# Fitting an antibody to a KilA-N domain

An arginine sits in a loop of the target, a KilA-N domain-containing protein from Enterobacteriaceae, and the starting antibody Fv surrounds it with acidic and hydrophobic side chains.

Target sequence: MNNLMVIDGIEVRRDAYGRYSLNDLHRAAGSLDKHKPAFWLRNEQTERLISELQICNSVNIEPVNVIRGGNNQGTYVCKELVYAYAMWIPELLKLLDTVH

Starting design: VH: QVQLVQSGAEVKKPGASVKVSCKASGYDSDDVDIHWVRQAPGQRLEWMGWIILRIPVTRYSQKFQDRVTITRDTSTTTAYMELSSLRSEDTAVYYCALQEFDEDGSFINIWGQGTMVTVSS VL: DIVMTQSPDSLAVSLGERATINCKSSQSLLDTNNQKNYLAWYQQKPGQPPNLLIYWASTRASGVPDRFSGSGSGTDFTLTISSLQAEDVAVYYCHQYWNDLVTFGGGTKVEIK

The predicted pose of the binder on its target:
């Protein structure tokens, strides 16, 4: 897709449609249990944002994909959701602002 | 104690649709999939698809993808499977099954009681 | 898709004797990062839903008797019932959960000889 995303030495994996691994972002942010992607995804604000992206999205790519098996299992999200997750974790947002 | 309770038996005519419900309770994980698996009389288990309860991500078996729709209602923790354009070959018991994802495993542990769907003229 | 092949299709065993069921996958189910095989075994008695026996190829689920054991790795797996009991008459299925397109073996019917 576009440029490779590497944060604090961690490559953020992308799925076949270029969505970003939340699990890699969590790891880059320090792997704190309170910041697990599953906890963020259950927030009502996150659920609304996903729904709004699905409604407003004219392209065929869903904002969230989940791979349930294999070496690349995890949750993959569009770039808008990467920033939303980062706003939930201030240290990650700071790291993202410094990525070139 | 995790439980999956399915809706009751259905009798349908060819060409109709059926919608089976599966209410989940007692699970601890935020990361839970509901699978749909059918079994025709005397036949093997046949996986149809799964849905994540918290976010509406689905996967379908290639065999069923044109006729099956799996949905869920997060407020009631209920998953639904709708199979359209029914044929006599669709006569089977339809099971839902729960897969919890945690650090120790991600395997199907609990099954619903099954819903008999009979398709006959 | 990962194809799961069970053998035999049916098996008749005397009470107290050993029953052996084989399952082969079309590709490895071993995750080399965590050393787990993503293979489960289910027991299905007549008129009942399947019930989990074994996960990660060899770990017994809670409440499963010691006579049930699983072994194997990669592509070749075995379910063993060391001393068959009358209540073990059932169909046994292997199941892979390595990828998110789930597949089951064809089943093995175990009967009393």
């Amino acid at each position: 897709m576009n440029n490779l995303m590497v944060i604090d030495g961690i490559e953020v994996r992308r799925d076949a449609y270029g969505r970003y691994s939340l699990n890699d972002l969590h790891r880059a942010a320090g792997s704190l249990d309170k910041h697990k992607p599953a906890f963020w995804l259950r927030n009502e604000q996150t659920e609304r944002l996903i729904s709004e992206l699905q409604i407003c999205n004219s392209v065929n790519i869903e904002p969230v994909n989940v791979i349930r098996g294999g070496n690349n299992q995890g949750t993959y999200v569009c770039k808008e959701l990467v920033y939303a997750y980062a706003m939930w974790i201030p240290e990650l947002l700071k790291l993202l602002d410094t990525v070139h | 104690q995790v439980q999956l309770v399915q809706s009751g038996a259905e009798v349908k005519k060819p060409g109709a649709s059926v919608k089976v419900s599966c209410k989940a309770s007692g699970y601890d994980s935020d990361d839970v999939d509901i699978h749909w698996v059918r079994q025709a009389p005397g036949q093997r288990l046949e996986w149809m698809g799964w849905i994540i309860l918290r976010i509406p991500v689905t996967r379908y078996s290639q065999k069923f993808q044109d006729r099956v729709t799996i949905t869920r209602d997060t407020s009631t923790t209920t998953a639904y499977m709708e199979l359209s354009s029914l044929r006599s070959e669709d006569t089977a018991v339809y099971y839902c099954a729960l897969q919890e994802f945690d650090e120790d495993g991600s395997f199907i542990n609990i099954w619903g009681q099954g819903t008999m769907v009979t398709v006959s003229s | 898709d990962i194809v799961m092949t069970q053998s035999p299709d049916s098996l008749a065993v005397s009470l107290g004797e050993r029953a052996t069921i084989n399952c082969k996958s079309s590709q490895s189910l071993l995750d080399t990062n965590n050393q787990k095989n993503y293979l489960a075994w289910y027991q299905q008695k007549p008129g009942q839903p399947p019930n989990l026996l074994i996960y990660w190829a060899s770990t017994r689920a809670s409440g499963v008797p010691d006579r049930f054991s699983g072994s194997g790795s990669g592509t070749d797996f075995t379910l063993t019932i060391s001393s068959l009991q009358a209540e073990d008459v059932a169909v046994y299925y292997c199941h892979q959960y390595w990828n998110d397109l789930v597949t089951f073996g064809g089943g093995t019917k175990v009967e009393i000889k």

That arginine is Arg68, with residues numbered sequentially along each chain. The site also includes the strand just before it and a helix carrying Arg42. All structures and all shifts in binding described here are computed, and none has been checked by experiment. The starting Fv is our first working design.

## Heavy-chain I52Y

Ile52, in CDR-H2, rests against target Val66 and Arg68. Is I52Y predicted to be good or bad for binding?

Neither, and the working design stays. Tyrosine touches the same two residues, so this position seems to have room for a ring without profiting from it.

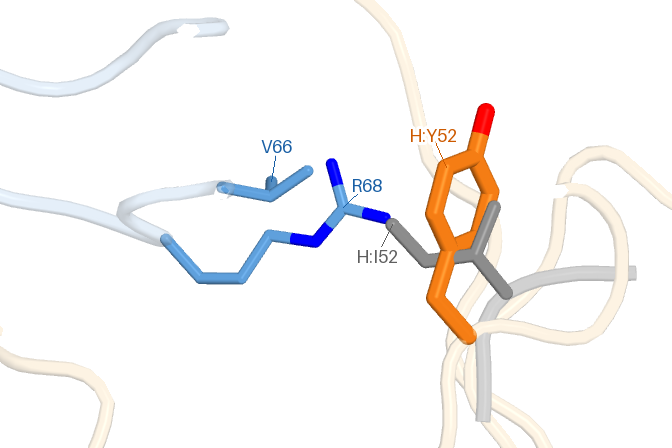
Heavy-chain I52Y beside target Val66 and Arg68, with the old side chain gray, the new one orange and target residues blue. Each close-up shows one of several predicted models, with close polar atoms joined by dashes; the description keeps to bonds found in a majority of the models.

## Heavy-chain D33W + light-chain N99T

Heavy-chain Asp33, in CDR-H1, forms a salt bridge with target Arg68, while light-chain Asn99 grazes target Gly69. Would this pair be a predicted gain or loss?

A loss. The model cannot place this design reliably. Removing a charge partner of Arg68 is a plausible cause, though either change could contribute.

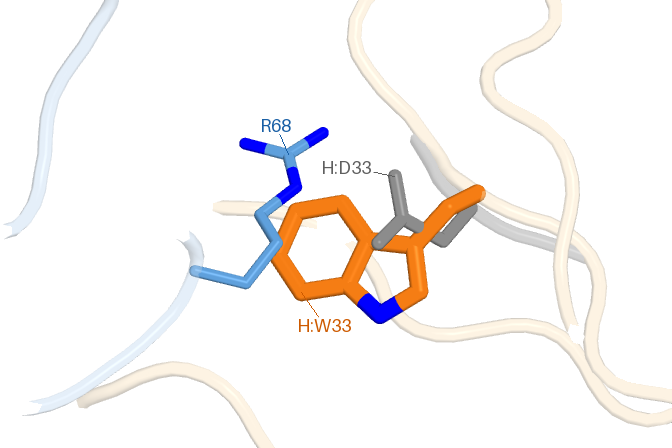
Heavy-chain D33W, laid onto the earlier design's pose, with target Arg68.

## Heavy-chain D33L

Here the same salt-bridging Asp33 changes alone, to leucine. Does predicted binding get worse or better?

Worse, most likely, and no dependable pose emerges. Leucine is fairly close to aspartate in shape but has no charge, which suggests that the carboxylate is what suits Arg68.

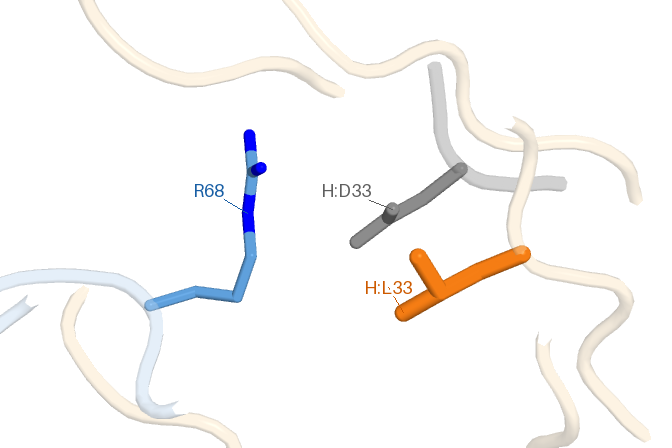
Heavy-chain D33L with target Arg68.

## Heavy-chain I52L + F101Q

Ile52 lies against target Val66 and Arg68, and Phe101, in CDR-H3, also leans on Arg68. Imagine changing both. How would the expected affinity compare?

It is lower than the working design's. The arrangement of the complex becomes uncertain, so there are no contacts to explain the drop, and neither change can be singled out.

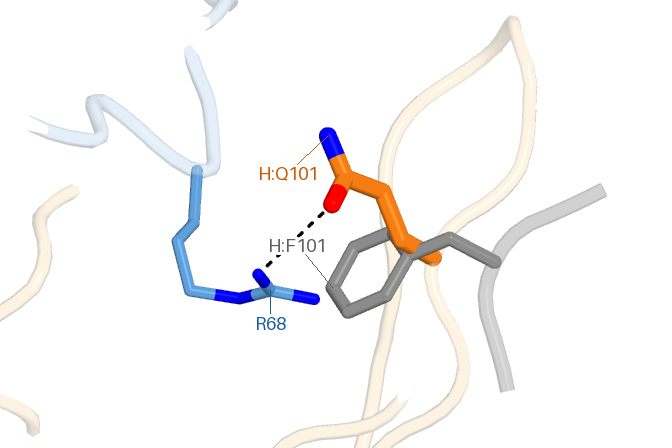
Heavy-chain F101Q with target Arg68.

## Heavy-chain D31S

Asp31, in CDR-H1, makes a second salt bridge to target Arg68. Does D31S disrupt the modelled association?

Yes, and the pose is again unreliable. Serine can hydrogen-bond, but it is shorter and neutral, and probably cannot stand in for a charge pair.

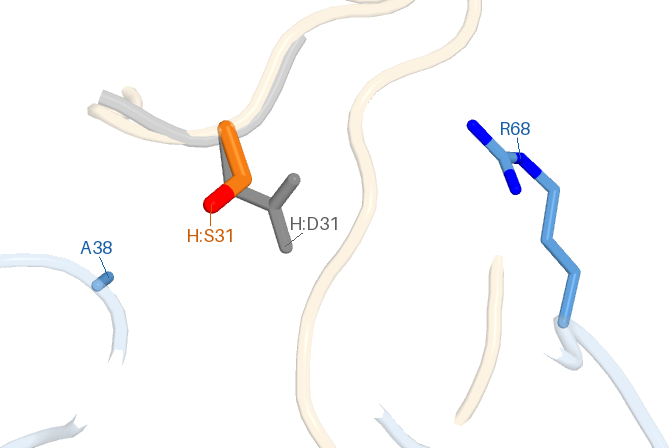
Heavy-chain D31S with target Ala38 and Arg68.

## Heavy-chain D31A + light-chain W98T

Heavy-chain Asp31 pairs with target Arg68. Light-chain Trp98, in CDR-L3, lies against target Gly70 and shares a backbone hydrogen bond with it. How does this design stack up in predicted binding?

Behind the working design, with no trustworthy placement. Losing the acid may be enough to explain that, so we learn little about the tryptophan.

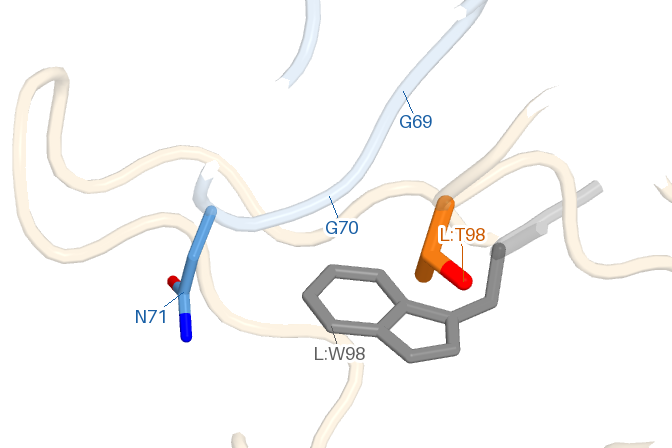
Light-chain W98T with target Gly69, Gly70 and Asn71.

## Heavy-chain R54Y

Arg54, in CDR-H2, lies along target Arg42, hydrogen-bonds to its backbone and forms a salt bridge with target Glu47. Is R54Y good or bad for predicted binding?

Good, and this becomes the working design. Tyrosine gives up both polar links but stays against Arg42, where a neutral ring may fit better than another positive charge. Heavy-chain Asp30 and Ile55 gain packing on target Phe39 and Leu41, respectively, while heavy-chain Glu103 loses its salt bridge to target Lys36.

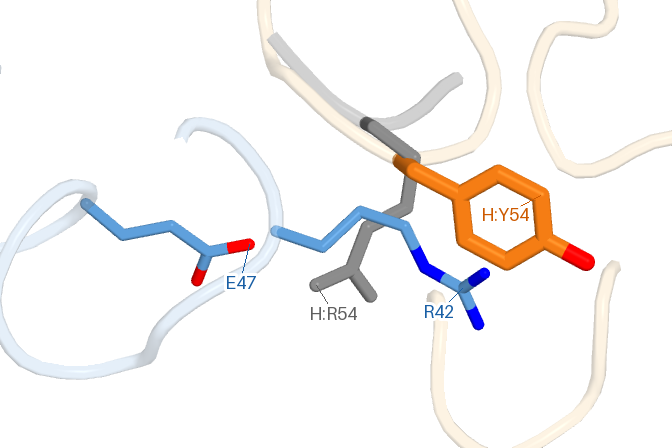
Heavy-chain R54Y with target Arg42 and Glu47.

## Heavy-chain F101N

Phe101 sets its ring against target Arg68. Would asparagine be a gain or a loss in the model?

A gain, and F101N is carried forward. Asparagine still touches Arg68, and heavy-chain Pro56 now meets target Ile50. A smaller side chain may let the antibody settle differently, though the contacts do not establish that. The earlier glutamine here came with I52L, so it offers no clean comparison.

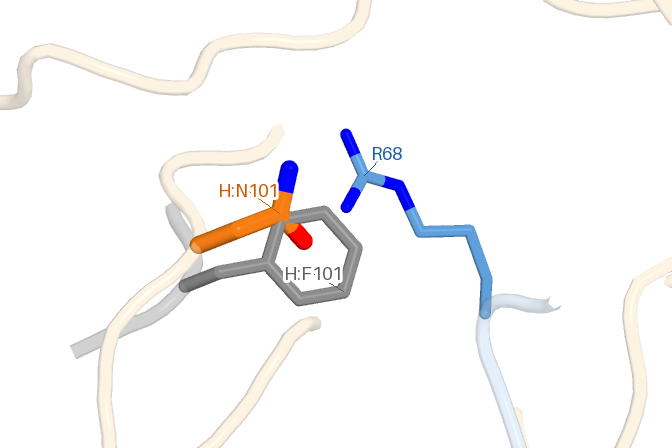
Heavy-chain F101N with target Arg68.

## Heavy-chain E103D

Glu103, in CDR-H3, now only brushes target Lys36. Does shortening it make predicted binding worse or better?

Most likely neither, so the change is not kept. Aspartate finds no lasting contact, but there was apparently little to lose.

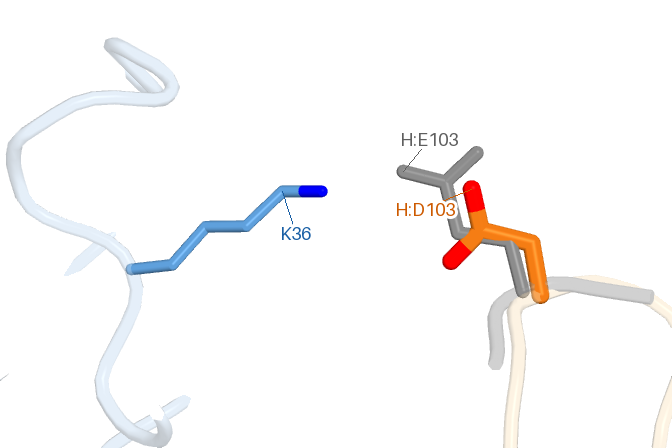
Heavy-chain E103D with target Lys36.

## Heavy-chain S106K

Ser106, also in CDR-H3, has no persistent contact with the target. Picture a lysine there. How would the expected affinity compare?

It is roughly unchanged, and serine stays. Lysine reaches target Gln73, touching it and forming a hydrogen bond. The cost of ordering a long, flexible side chain may cancel the benefit.

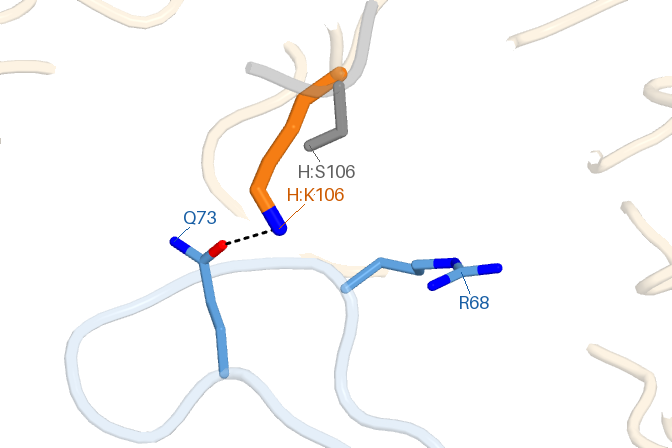
Heavy-chain S106K with target Arg68 and Gln73.

## Heavy-chain I55V + light-chain Y38E

Heavy-chain Ile55 sits against target Leu41 and Val64. Light-chain Tyr38, in CDR-L1, makes only glancing contact with target Gln73. Does this pair disrupt the predicted association?

No, it promotes it, and both changes join the working design. Valine keeps both hydrophobic contacts, while glutamate hydrogen-bonds to Gln73 and the backbone of target Gly70. Light-chain Asp31 and Thr32 add hydrogen bonds to target Gln73 and Asn71, respectively. This polar network is a plausible explanation, but neither change is tested alone.

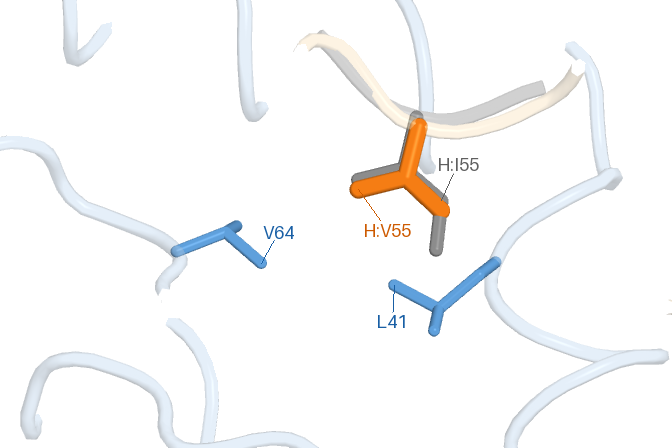
Heavy-chain I55V with target Leu41 and Val64.

## Heavy-chain D28T + light-chain D31N

Heavy-chain Asp28 has no regular partner on the target, and light-chain Asp31 hydrogen-bonds to target Gln73. Where does this design stand in predicted binding?

Roughly level, and neither change is adopted. Threonine also finds no partner, while asparagine bonds to the backbone of target Gly70 instead, in what looks like an even trade.

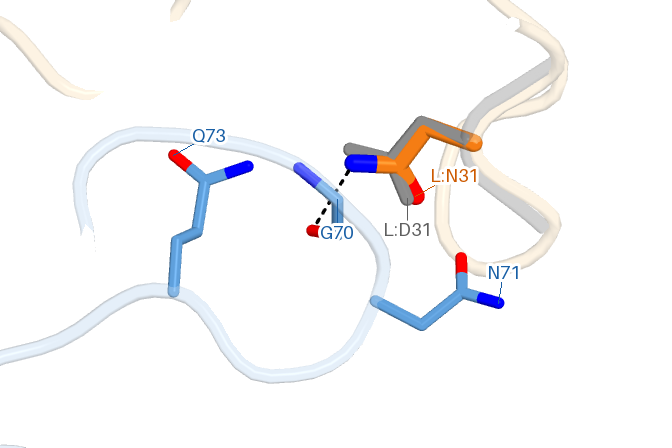
Light-chain D31N with target Gly70, Asn71 and Gln73.

## Heavy-chain D31A

Heavy-chain Asp31 still holds its salt bridge to target Arg68. Is alanine, on its own, good or bad for modelled binding?

Bad, so aspartate stays. Alanine only skims target Ala38 and Arg68, and light-chain Glu38 loses both hydrogen bonds. Together with D31S, this suggests that the position needs its negative charge.

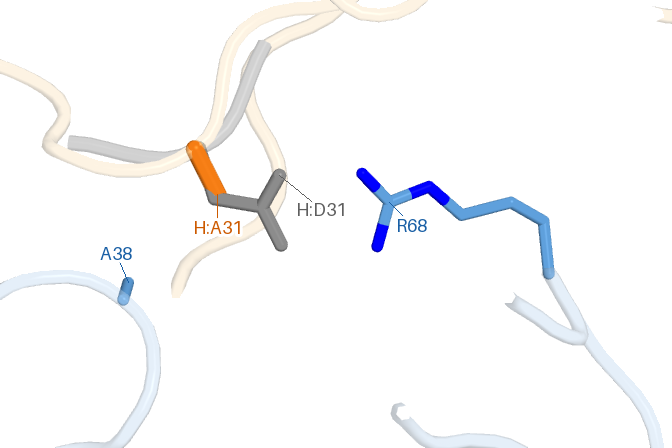
Heavy-chain D31A with target Ala38 and Arg68.

## Light-chain Y97F

Tyr97, in CDR-L3, lightly touches target Arg68 and Gly69. Would removing its hydroxyl be a predicted gain or loss?

Neither one, and tyrosine remains. Phenylalanine makes the same faint contacts, so the hydroxyl seems to contribute little.

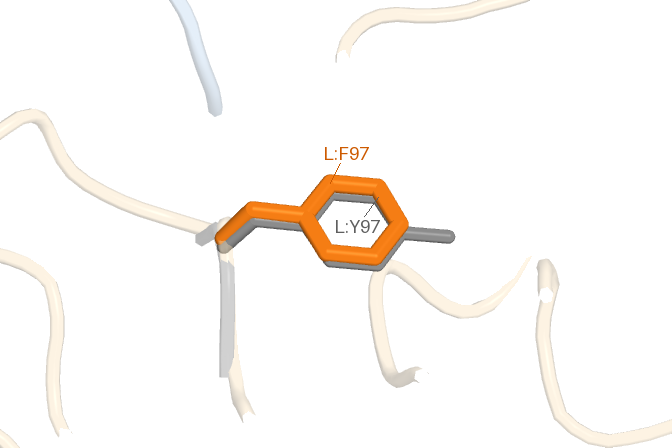
Light-chain Y97F, with no target residue close enough to be drawn.

## Heavy-chain E103D in the updated design

Glu103 still just grazes target Lys36, but the working design now includes I55V + Y38E. Does E103D make predicted binding worse or better here?

Most likely neither, and it is set aside. Aspartate again has no stable partner. Elsewhere, heavy-chain Tyr54 gains a hydrogen bond to target Arg42 and light-chain Asp100 gains one to the backbone of target Gly69, while light-chain Glu38 loses both of its own. Those bonds are apparently replaceable.

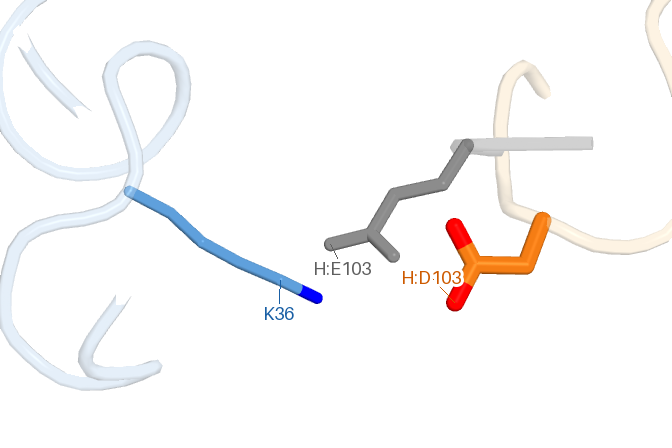
Heavy-chain E103D with target Lys36.

## Heavy-chain W50D + Y54Q

In CDR-H2, Trp50 lies against target Arg68 and Tyr54 against target Arg42. Suppose both rings give way to polar side chains. How would the expected affinity compare?

It is far lower, and both rings stay. Glutamine still touches Arg42, but aspartate makes no sustained contact despite its complementary charge. Heavy-chain Val55, Pro56 and Arg59 lose their links to target Val64, Ile50 and Asn65, respectively. The rings may help seat the whole loop, though their separate shares are unknown.

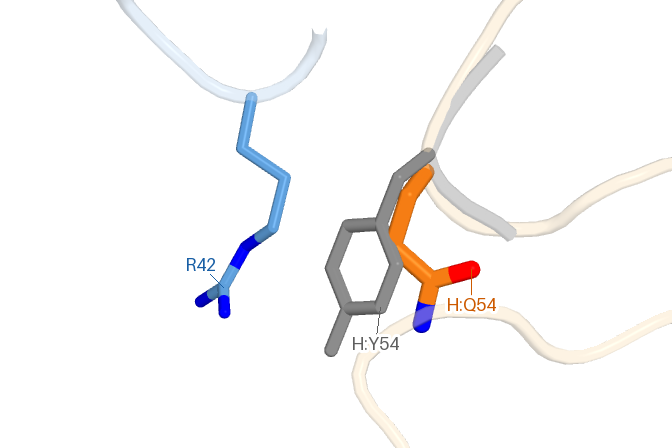
Heavy-chain Y54Q with target Arg42.

## What the predictions favor

The best design carries heavy-chain R54Y + I55V + F101N and light-chain Y38E. It is predicted to bind far better than the start, with moderate confidence in the modelled interface.

Its sequence: VH: QVQLVQSGAEVKKPGASVKVSCKASGYDSDDVDIHWVRQAPGQRLEWMGWIILYVPVTRYSQKFQDRVTITRDTSTTTAYMELSSLRSEDTAVYYCALQENDEDGSFINIWGQGTMVTVSS VL: DIVMTQSPDSLAVSLGERATINCKSSQSLLDTNNQKNELAWYQQKPGQPPNLLIYWASTRASGVPDRFSGSGSGTDFTLTISSLQAEDVAVYYCHQYWNDLVTFGGGTKVEIK

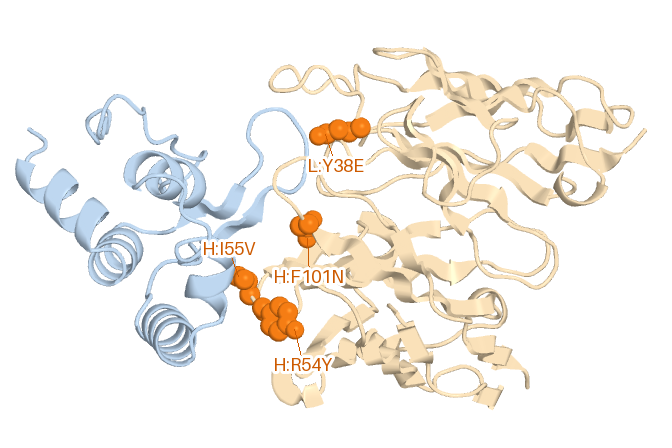
The whole final complex, with the target pale blue, the binder pale orange and side chains that differ from the start shown as orange spheres.

Around target Arg68, the predictions favor acids at heavy-chain 31 and 33, with Trp50 and Ile52 alongside and asparagine rather than phenylalanine at 101. At target Arg42, they prefer tyrosine to arginine at heavy-chain 54, with heavy-chain Asp30 supplying a salt bridge.

Between these sites, compact nonpolar residues at heavy-chain 55 to 57 cover target Leu41, Ile50, Val64 and Val66, and heavy-chain Arg59 hydrogen-bonds to the strand. The target's Gly70 to Gln73 loop is met by light-chain Trp98 and by polar partners at light-chain 31 to 33 and 38.

The models argue against neutralizing either heavy-chain acid at Arg68, and against replacing both rings at heavy-chain 50 and 54 with polar groups. The peripheral changes at heavy-chain 103 and 106 and light-chain 97 make little predicted difference, even when one adds a hydrogen bond.